Side-chain substitutions in a minibinder against a Phyllobacteriaceae transcriptional regulator

The target was a transcriptional regulator from Phyllobacteriaceae.

Target sequence: MNISTNILAASDTRDADLAAALGALAHPARISILRHLAQHEACCCRDVVERIDLAQSTVSQHLKVLVSAGLVLYEPQNRRSRYSVNRPVLDRLSRQVGALLTSCCATPA

Starting binder: GSSRRISRDEFIAYISQLYSDPEHIAIGEMFFNDVLDMQDDEEGPDMLSEAEIAKAISFLEEWIANN

Computed backbone of the complex, before any changes:
Amino acid sequence: MNISTNILAASDTRDADLAAALGALAHPARISILRHLAQHEACCCRDVVERIDLAQSTVSQHLKVLVSAGLVLYEPQNRRSRYSVNRPVLDRLSRQVGALLTSCCATPA
Amino acid sequence: GSSRRISRDEFIAYISQLYSDPEHIAIGEMFFNDVLDMQDDEEGPDMLSEAEIAKAISFLEEWIANN
Repeated sequence: MNISTNILAASDTRDADLAAALGALAHPARISILRHLAQHEACCCRDVVERIDLAQSTVSQHLKVLVSAGLVLYEPQNRRSRYSVNRPVLDRLSRQVGALLTSCCATPA
Repeated sequence: GSSRRISRDEFIAYISQLYSDPEHIAIGEMFFNDVLDMQDDEEGPDMLSEAEIAKAISFLEEWIANN
């Protein structure tokens, strides 16, 4: 059992959530998949396999990593898979990373 | 037999006997659907052949081993 909650949970949770999201993006194939999904309406696994030069097993594994991290939504329709970008989450992640890097690049007074 | 087709509900029932973690079962269903999407007959029933089921199970086993 992984107990990550404690009396400092609010701050630790935000850094842990950010780290999990960045970890999900830390693979060139997952970046390519995310870019592809962002340019289309919902895609099934077949659509992604046809566009990305990777085996089905690899694409399918990467899609689940992205879904588990909340960056991609899974919405089965008509008994088939449908994947799409989680735009509110991506927008929020963009702001979090930007703020972090800006803050860290600032010279201490 | 080799001609048997397995439904989504039958697959879920099977993996539910092997795994107790709801996340693993949900991921398993997603693999079933990904394999189903690769069939040439887009109008066919939501069923997989035994070979296709073995593929979905293999994907799930790989996921669990790595996650």

All structures and outcomes here were computed rather than measured, each effect coming from a comparison of how favorably the modelled interfaces were rated.

The first candidate combined F31R and D34Y in the binder's second helix and was predicted to diminish binding severely. Phe31 had rested against the target's Ser60, Gln61 and Lys64, while binder Asp34 had formed a salt bridge with that lysine and hydrogen bonds to the target's Ser60, Ser81 and Tyr83. The variant could not be placed reliably. Removing a negative charge and adding a positive one beside the lysine may have been responsible, as may tyrosine's bulk. The starting design remained the incumbent, the best so far.

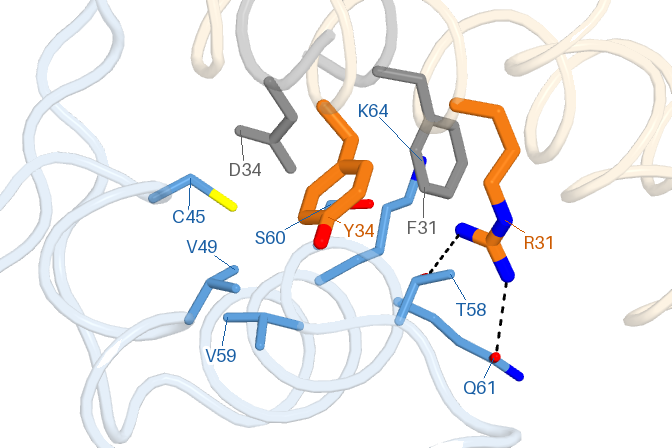
D34Y and F31R near the target's Cys45, Ser60, Gln61 and Lys64, with old side chains gray, new ones orange and target residues blue. In every panel, a dashed line is a polar contact in that particular model; the text follows the consensus of the predictions, so the two can differ.

F59Y, in the third helix, left predicted binding essentially unchanged. The ring still lay against the target's Gln56 and Ser57, and the added hydroxyl allowed a hydrogen bond to Gln56. Binder Asp34 lost its backbone bond to that same glutamine, so gains and losses may have cancelled. The substitution was not kept.

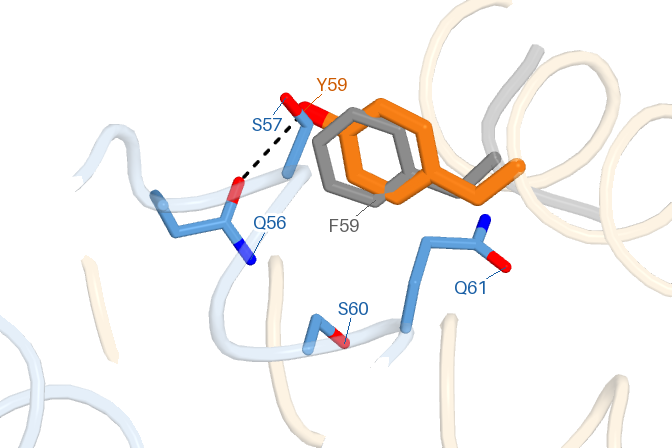
F59Y beside the target's Gln56, Ser57, Ser60 and Gln61.

With D41R and E62K together, the modelled interface neither improved nor deteriorated. Binder Asp41, in a loop, had only grazed the target's Arg80, and arginine found no lasting partner. In the third helix, lysine leaned on the target's Gln61 as glutamate had. Neither acid had formed a salt bridge with the target, which probably explains why reversing the charges was tolerated. The incumbent stayed.

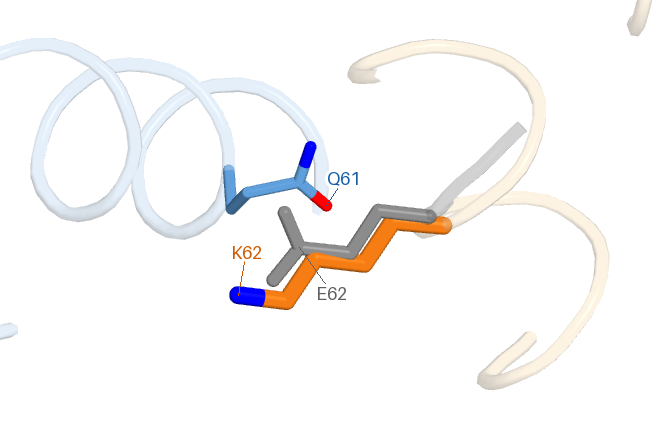
E62K next to the target's Gln61.

The pair D37E and E62A came out behind in the prediction and was dropped. Binder Asp37, in the second helix, had hydrogen-bonded to the side chain and backbone of the target's Ser81. Glutamate, one methylene longer, gave these up for bonds to the target's Cys45 and Arg46 and a salt bridge with Arg80. Alanine at binder position 62 scarcely reached the target's Gln61. Either change could have carried the cost.

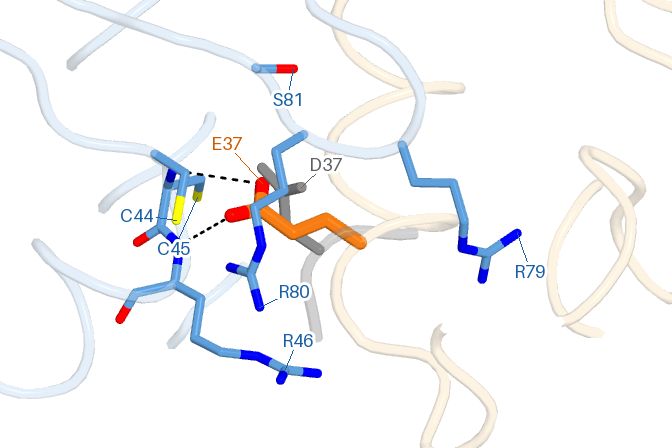
D37E among the target's Cys44, Cys45, Arg46, Arg80 and Ser81.

N33Q, in the second helix, was predicted to stabilize the complex. Asparagine had hydrogen-bonded to the target's Tyr74 and touched Ser81. Glutamine instead bonded to the backbone of the target's Arg79 and lay against Arg80 and Ser81. Binder Glu29 took over the bond to the tyrosine, and binder Glu23 gained one to the target's Ser68. The longer amide apparently reached a new partner without leaving the old one unattended. This candidate became the incumbent.

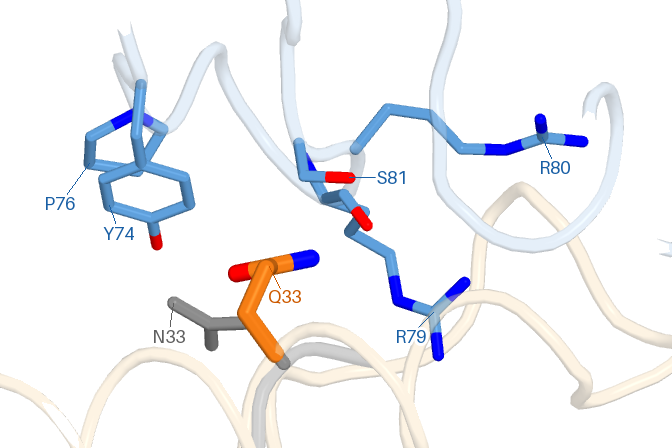
N33Q with the target's Tyr74, Pro76, Arg79, Arg80 and Ser81.

D37E alone, on this background, had a neutral predicted effect. Glutamate kept the bonds to the target's Ser81, but shifted from Cys44 and Cys45 toward Arg79 and Arg80. Binder Gln33 switched its backbone partner to the target's Asn78, and binder Glu29 let go of the target's Tyr74. The contacts were rearranged to no evident benefit, and aspartate was retained.

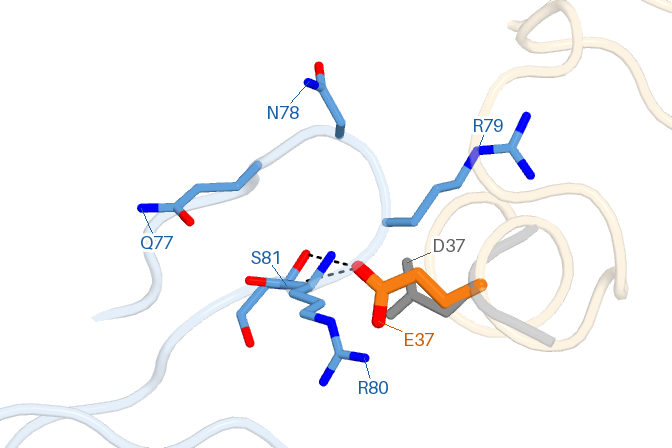
D37E near the target's Arg79, Arg80 and Ser81, with the old binder superimposed on the new pose.

Q39E, in the loop after the second helix, made no appreciable difference in the prediction. Glutamine had hydrogen-bonded to the target's Arg79 and, through its own backbone, to Arg46. Glutamate formed a salt bridge with the target's Arg79 instead, while binder Asp37 lost its bonds to the target's Ser81. The new charge pair may merely have offset those losses, and it was not adopted.

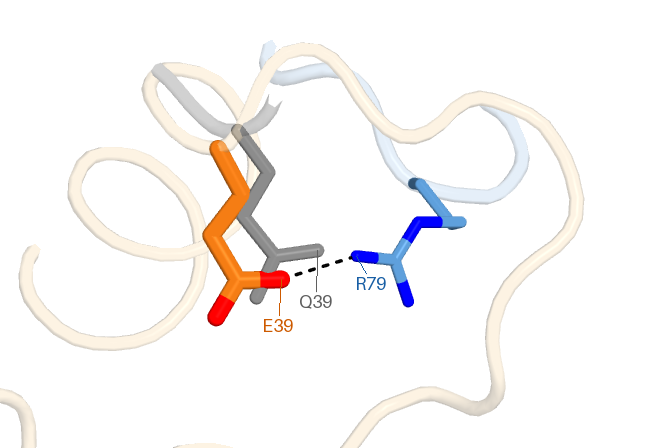
Q39E beside the target's Arg79.

F59Y and W63Y, both in the third helix, were together predicted to boost binding. Binder Tyr59 again added a hydrogen bond to the target's Gln56. The incumbent's Trp63 had packed against the target's Lys64, whereas the smaller tyrosine ring covered Val65 as well. Since F59Y had been neutral in the starting design, the gain may have come from position 63 or from the pairing, but W63Y was never tested alone. Both substitutions joined Gln33 in the new incumbent.

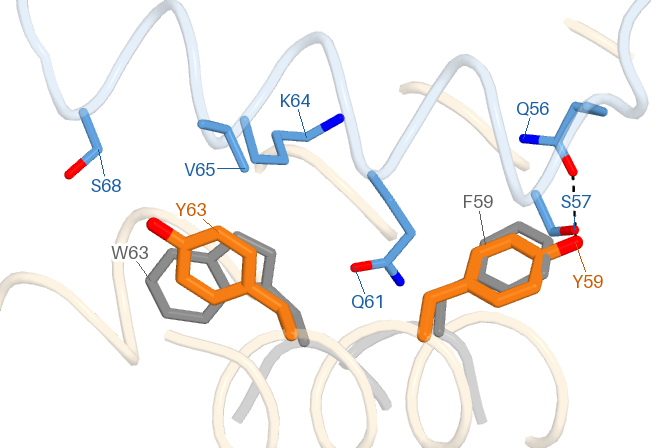
F59Y and W63Y along the target's Gln56, Ser57, Gln61, Lys64 and Val65.

When D37E was paired with E62I, the modelled interface deteriorated. Glutamate held on to the target's Ser81 but lost Cys44 and Cys45, and the branched isoleucine hardly met the target's Gln61. Binder Glu29 again parted from the target's Tyr74. The result resembled the earlier pairing with alanine, the two substitutions again could not be weighed separately, and neither was kept.

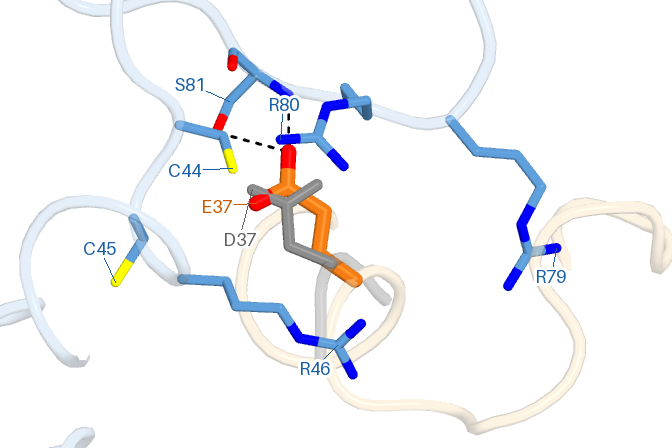
D37E with the target's Cys44, Cys45, Arg46, Arg80 and Ser81.

For E23Q with D34Q, the predicted effect was strongly negative. Both replaced an acid in the second helix with a neutral amide, and no dependable binding arrangement emerged. Binder Glu23 had bonded only to the target's Ser68, whereas binder Asp34 had linked the target's Ser60, Lys64 and Tyr83. Glutamine can hydrogen-bond but cannot form a salt bridge, making position 34 the likelier, though unproven, cause. The incumbent stood.

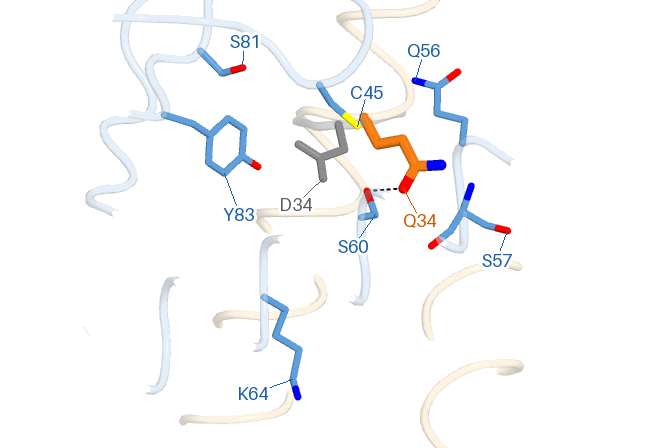
D34Q near the target's Cys45, Ser60, Lys64, Ser81 and Tyr83.

D37E by itself, now in the incumbent bearing Tyr59 and Tyr63, was predicted to destabilize the complex. Glutamate again left the target's Cys44 and Cys45 for Arg79 and Arg80, and binder Gln33 and Glu29 lost their respective bonds to the target's Arg79 and Tyr74. Much the same rearrangement had been neutral before, and the contacts did not explain the difference. Aspartate stayed, the extra length having helped in no background.

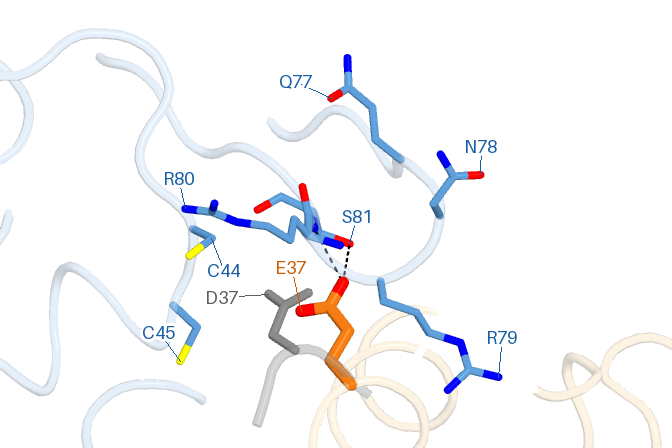
D37E amid the target's Cys44, Cys45, Arg79, Arg80 and Ser81.

The candidate carrying M30W and Y59S fell behind in the prediction. In the second helix, tryptophan preserved methionine's contacts with the target's Lys64, Val67 and Tyr74, and added packing and a hydrogen bond with Tyr83. Serine at binder position 59 kept only the backbone bond to the target's Gln61, leaving Gln56 and Ser57 without the ring. That loss may have outweighed any gain, although the large indole might itself have disturbed its neighbors. Both were discarded.

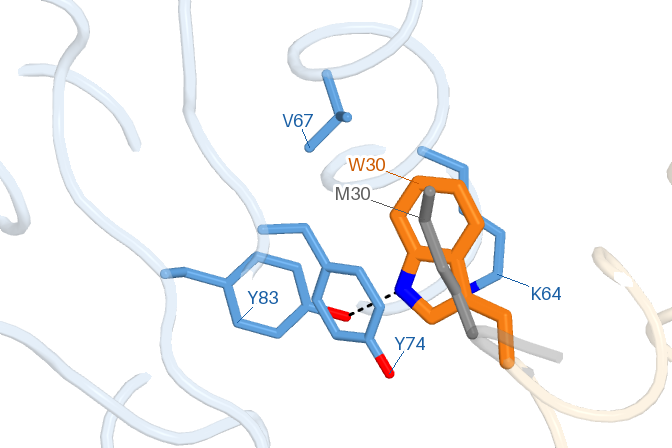
M30W against the target's Lys64, Val67, Tyr74 and Tyr83.

E23L and E29R, both in the second helix, were jointly predicted to diminish binding. The glutamates had hydrogen-bonded to the target's Ser68 and Tyr74, respectively. Leucine, with no polar side-chain group, made no stable contact, and arginine only brushed the tyrosine. The target's hydroxyls seemed better served by carboxylate acceptors, though binder Asp37 also lost its hold on the target's Ser81. The incumbent was retained.

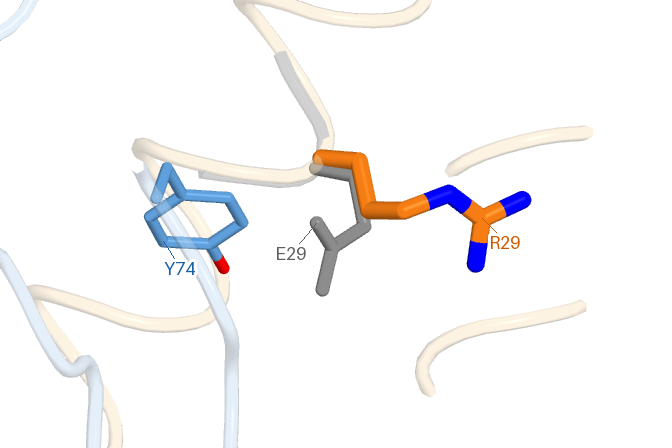
E29R beside the target's Tyr74.

With D37N and E42L, the modelled interface deteriorated sharply. Asparagine, although nearly the shape of aspartate, lost the contacts with the target's Cys44, Cys45, Arg80 and Ser81, making only a backbone bond to Arg46. In the binder's loop, leucine forfeited the salt bridge from Glu42 to the target's Arg80. Together the losses suggested that this arginine-rich patch needed negative charge, without showing which acid mattered more. Both acids stayed.

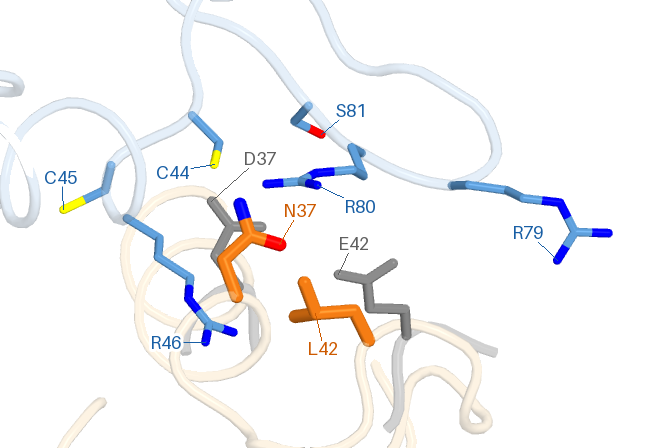
D37N and E42L near the target's Cys44, Cys45, Arg46, Arg79, Arg80 and Ser81.

M30F with D37Y came out far behind in the prediction and was set aside. Binder Met30 had fitted against the target's Lys64, Val67 and Tyr74, and binder Asp37 between the target's Cys45 and Ser81, but the variant had no trustworthy placement. Because the larger tryptophan at position 30 had still allowed a defined complex, a bulky, uncharged ring at position 37 was the more plausible culprit.

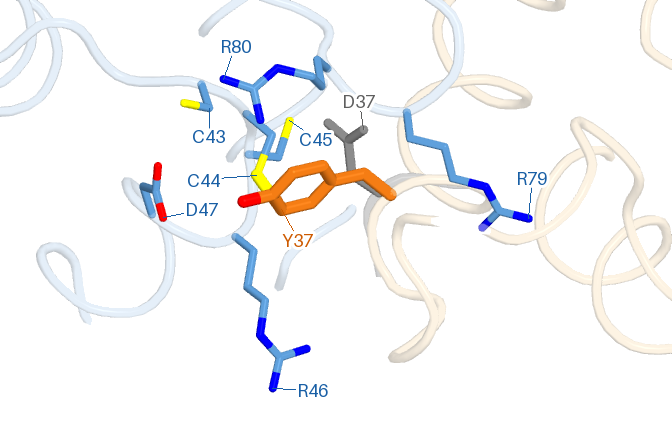
D37Y near the target's Cys44, Cys45, Arg46, Arg79 and Arg80.

D34W and G44A together were predicted to destabilize the complex greatly, and no reliable pose was found. Tryptophan put a large, uncharged ring where binder Asp34 had bonded to the target's Ser60, Lys64 and Tyr83. Binder Gly44 had made a backbone bond to the target's Arg79, and alanine may have restricted that loop. The shared feature of this and earlier large setbacks was the loss of Asp34, although it was never replaced alone. The incumbent held.

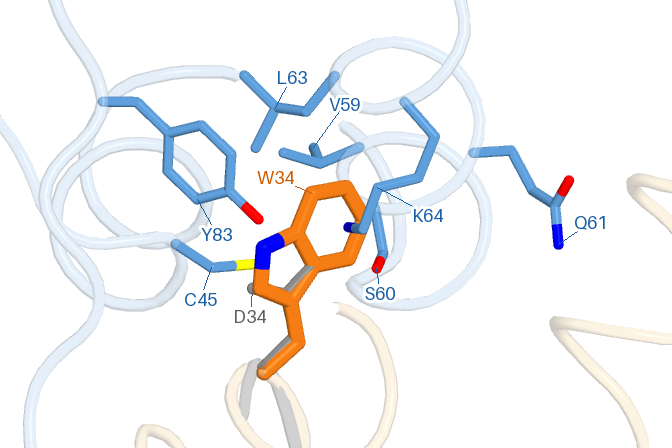
D34W near the target's Cys45, Ser60, Lys64 and Tyr83, with the variant superimposed on the earlier design's pose.

The predicted effect of Y63Q was negative. Glutamine still touched the target's Lys64 but no longer covered Val65. The binder's Glu23, Ile27 and Glu62 also lost their respective contacts with the target's Ser68, Lys64 and Gln61. A flat ring probably suited this partly nonpolar surface better than a flexible amide, and tyrosine was kept.

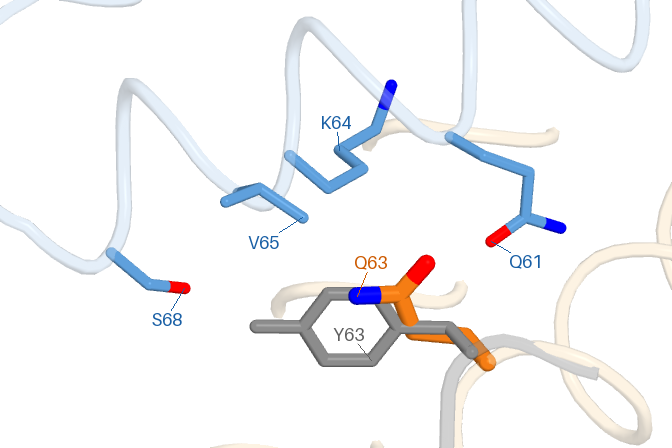
Y63Q beside the target's Gln61, Lys64, Val65 and Ser68.

Q33L was predicted to diminish binding and was not carried forward. Leucine settled against the target's Pro76, abandoning the bond to the Arg79 backbone and the packing on Arg80 and Ser81. Binder Glu29 and Asp37 lost hydrogen bonds too, although the aspartate made new ones. With asparagine too short to make the same contacts and leucine nonpolar, the position appeared to reward both reach and a polar tip.

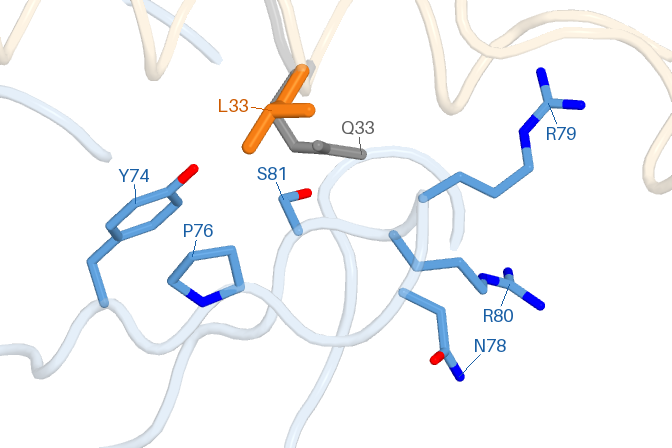
Q33L among the target's Tyr74, Pro76, Arg79, Arg80 and Ser81.

The best design overall carried N33Q, F59Y and W63Y. It came out far ahead of the starting binder in the prediction, with a confidently modelled interface.

Final binder: GSSRRISRDEFIAYISQLYSDPEHIAIGEMFFQDVLDMQDDEEGPDMLSEAEIAKAISYLEEYIANN

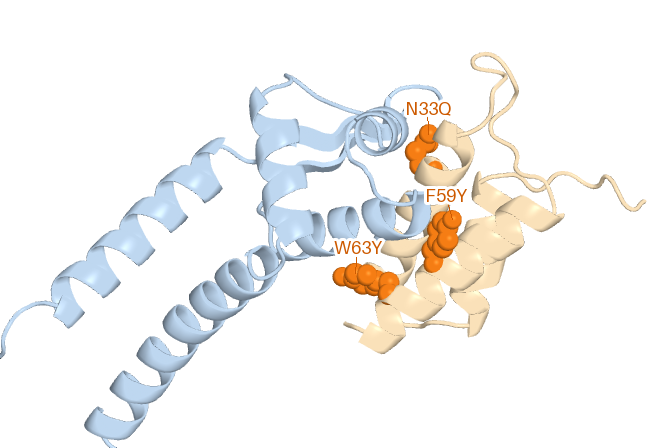
The whole final complex, with the target pale blue, the binder pale orange and side chains that differ from the start shown as orange spheres.

For this target, the predictions favored a second helix built around short acids: Asp34 facing the target's Ser60, Lys64 and Tyr83, and Asp37 facing its Cys45 and Ser81. Beside them, they favored a long amide at binder position 33 to reach the target's Arg79 backbone. The binder's Ile27, Met30 and Phe31 supplied nonpolar packing around the target's Lys64, while acids at binder positions 23, 29 and 42 met the target's Ser68, Tyr74 and Arg80. On the third helix, the preferred pair was Tyr59 and Tyr63, the first over the target's Gln56 and Ser57 and the second over its Lys64 and Val65.

Binder positions 39, 41 and 62 tolerated the charge changes tried, without predicted gain. The predictions disfavored every candidate that put a neutral or bulky residue at position 34 or 37, or removed the ring at 59 or 63, though most of that evidence came from paired substitutions. Leucine at 33 and, in the best design, glutamate at 37 were each unfavorable alone. An added hydrogen bond or salt bridge was no assurance of better predicted binding when neighboring contacts were lost with it.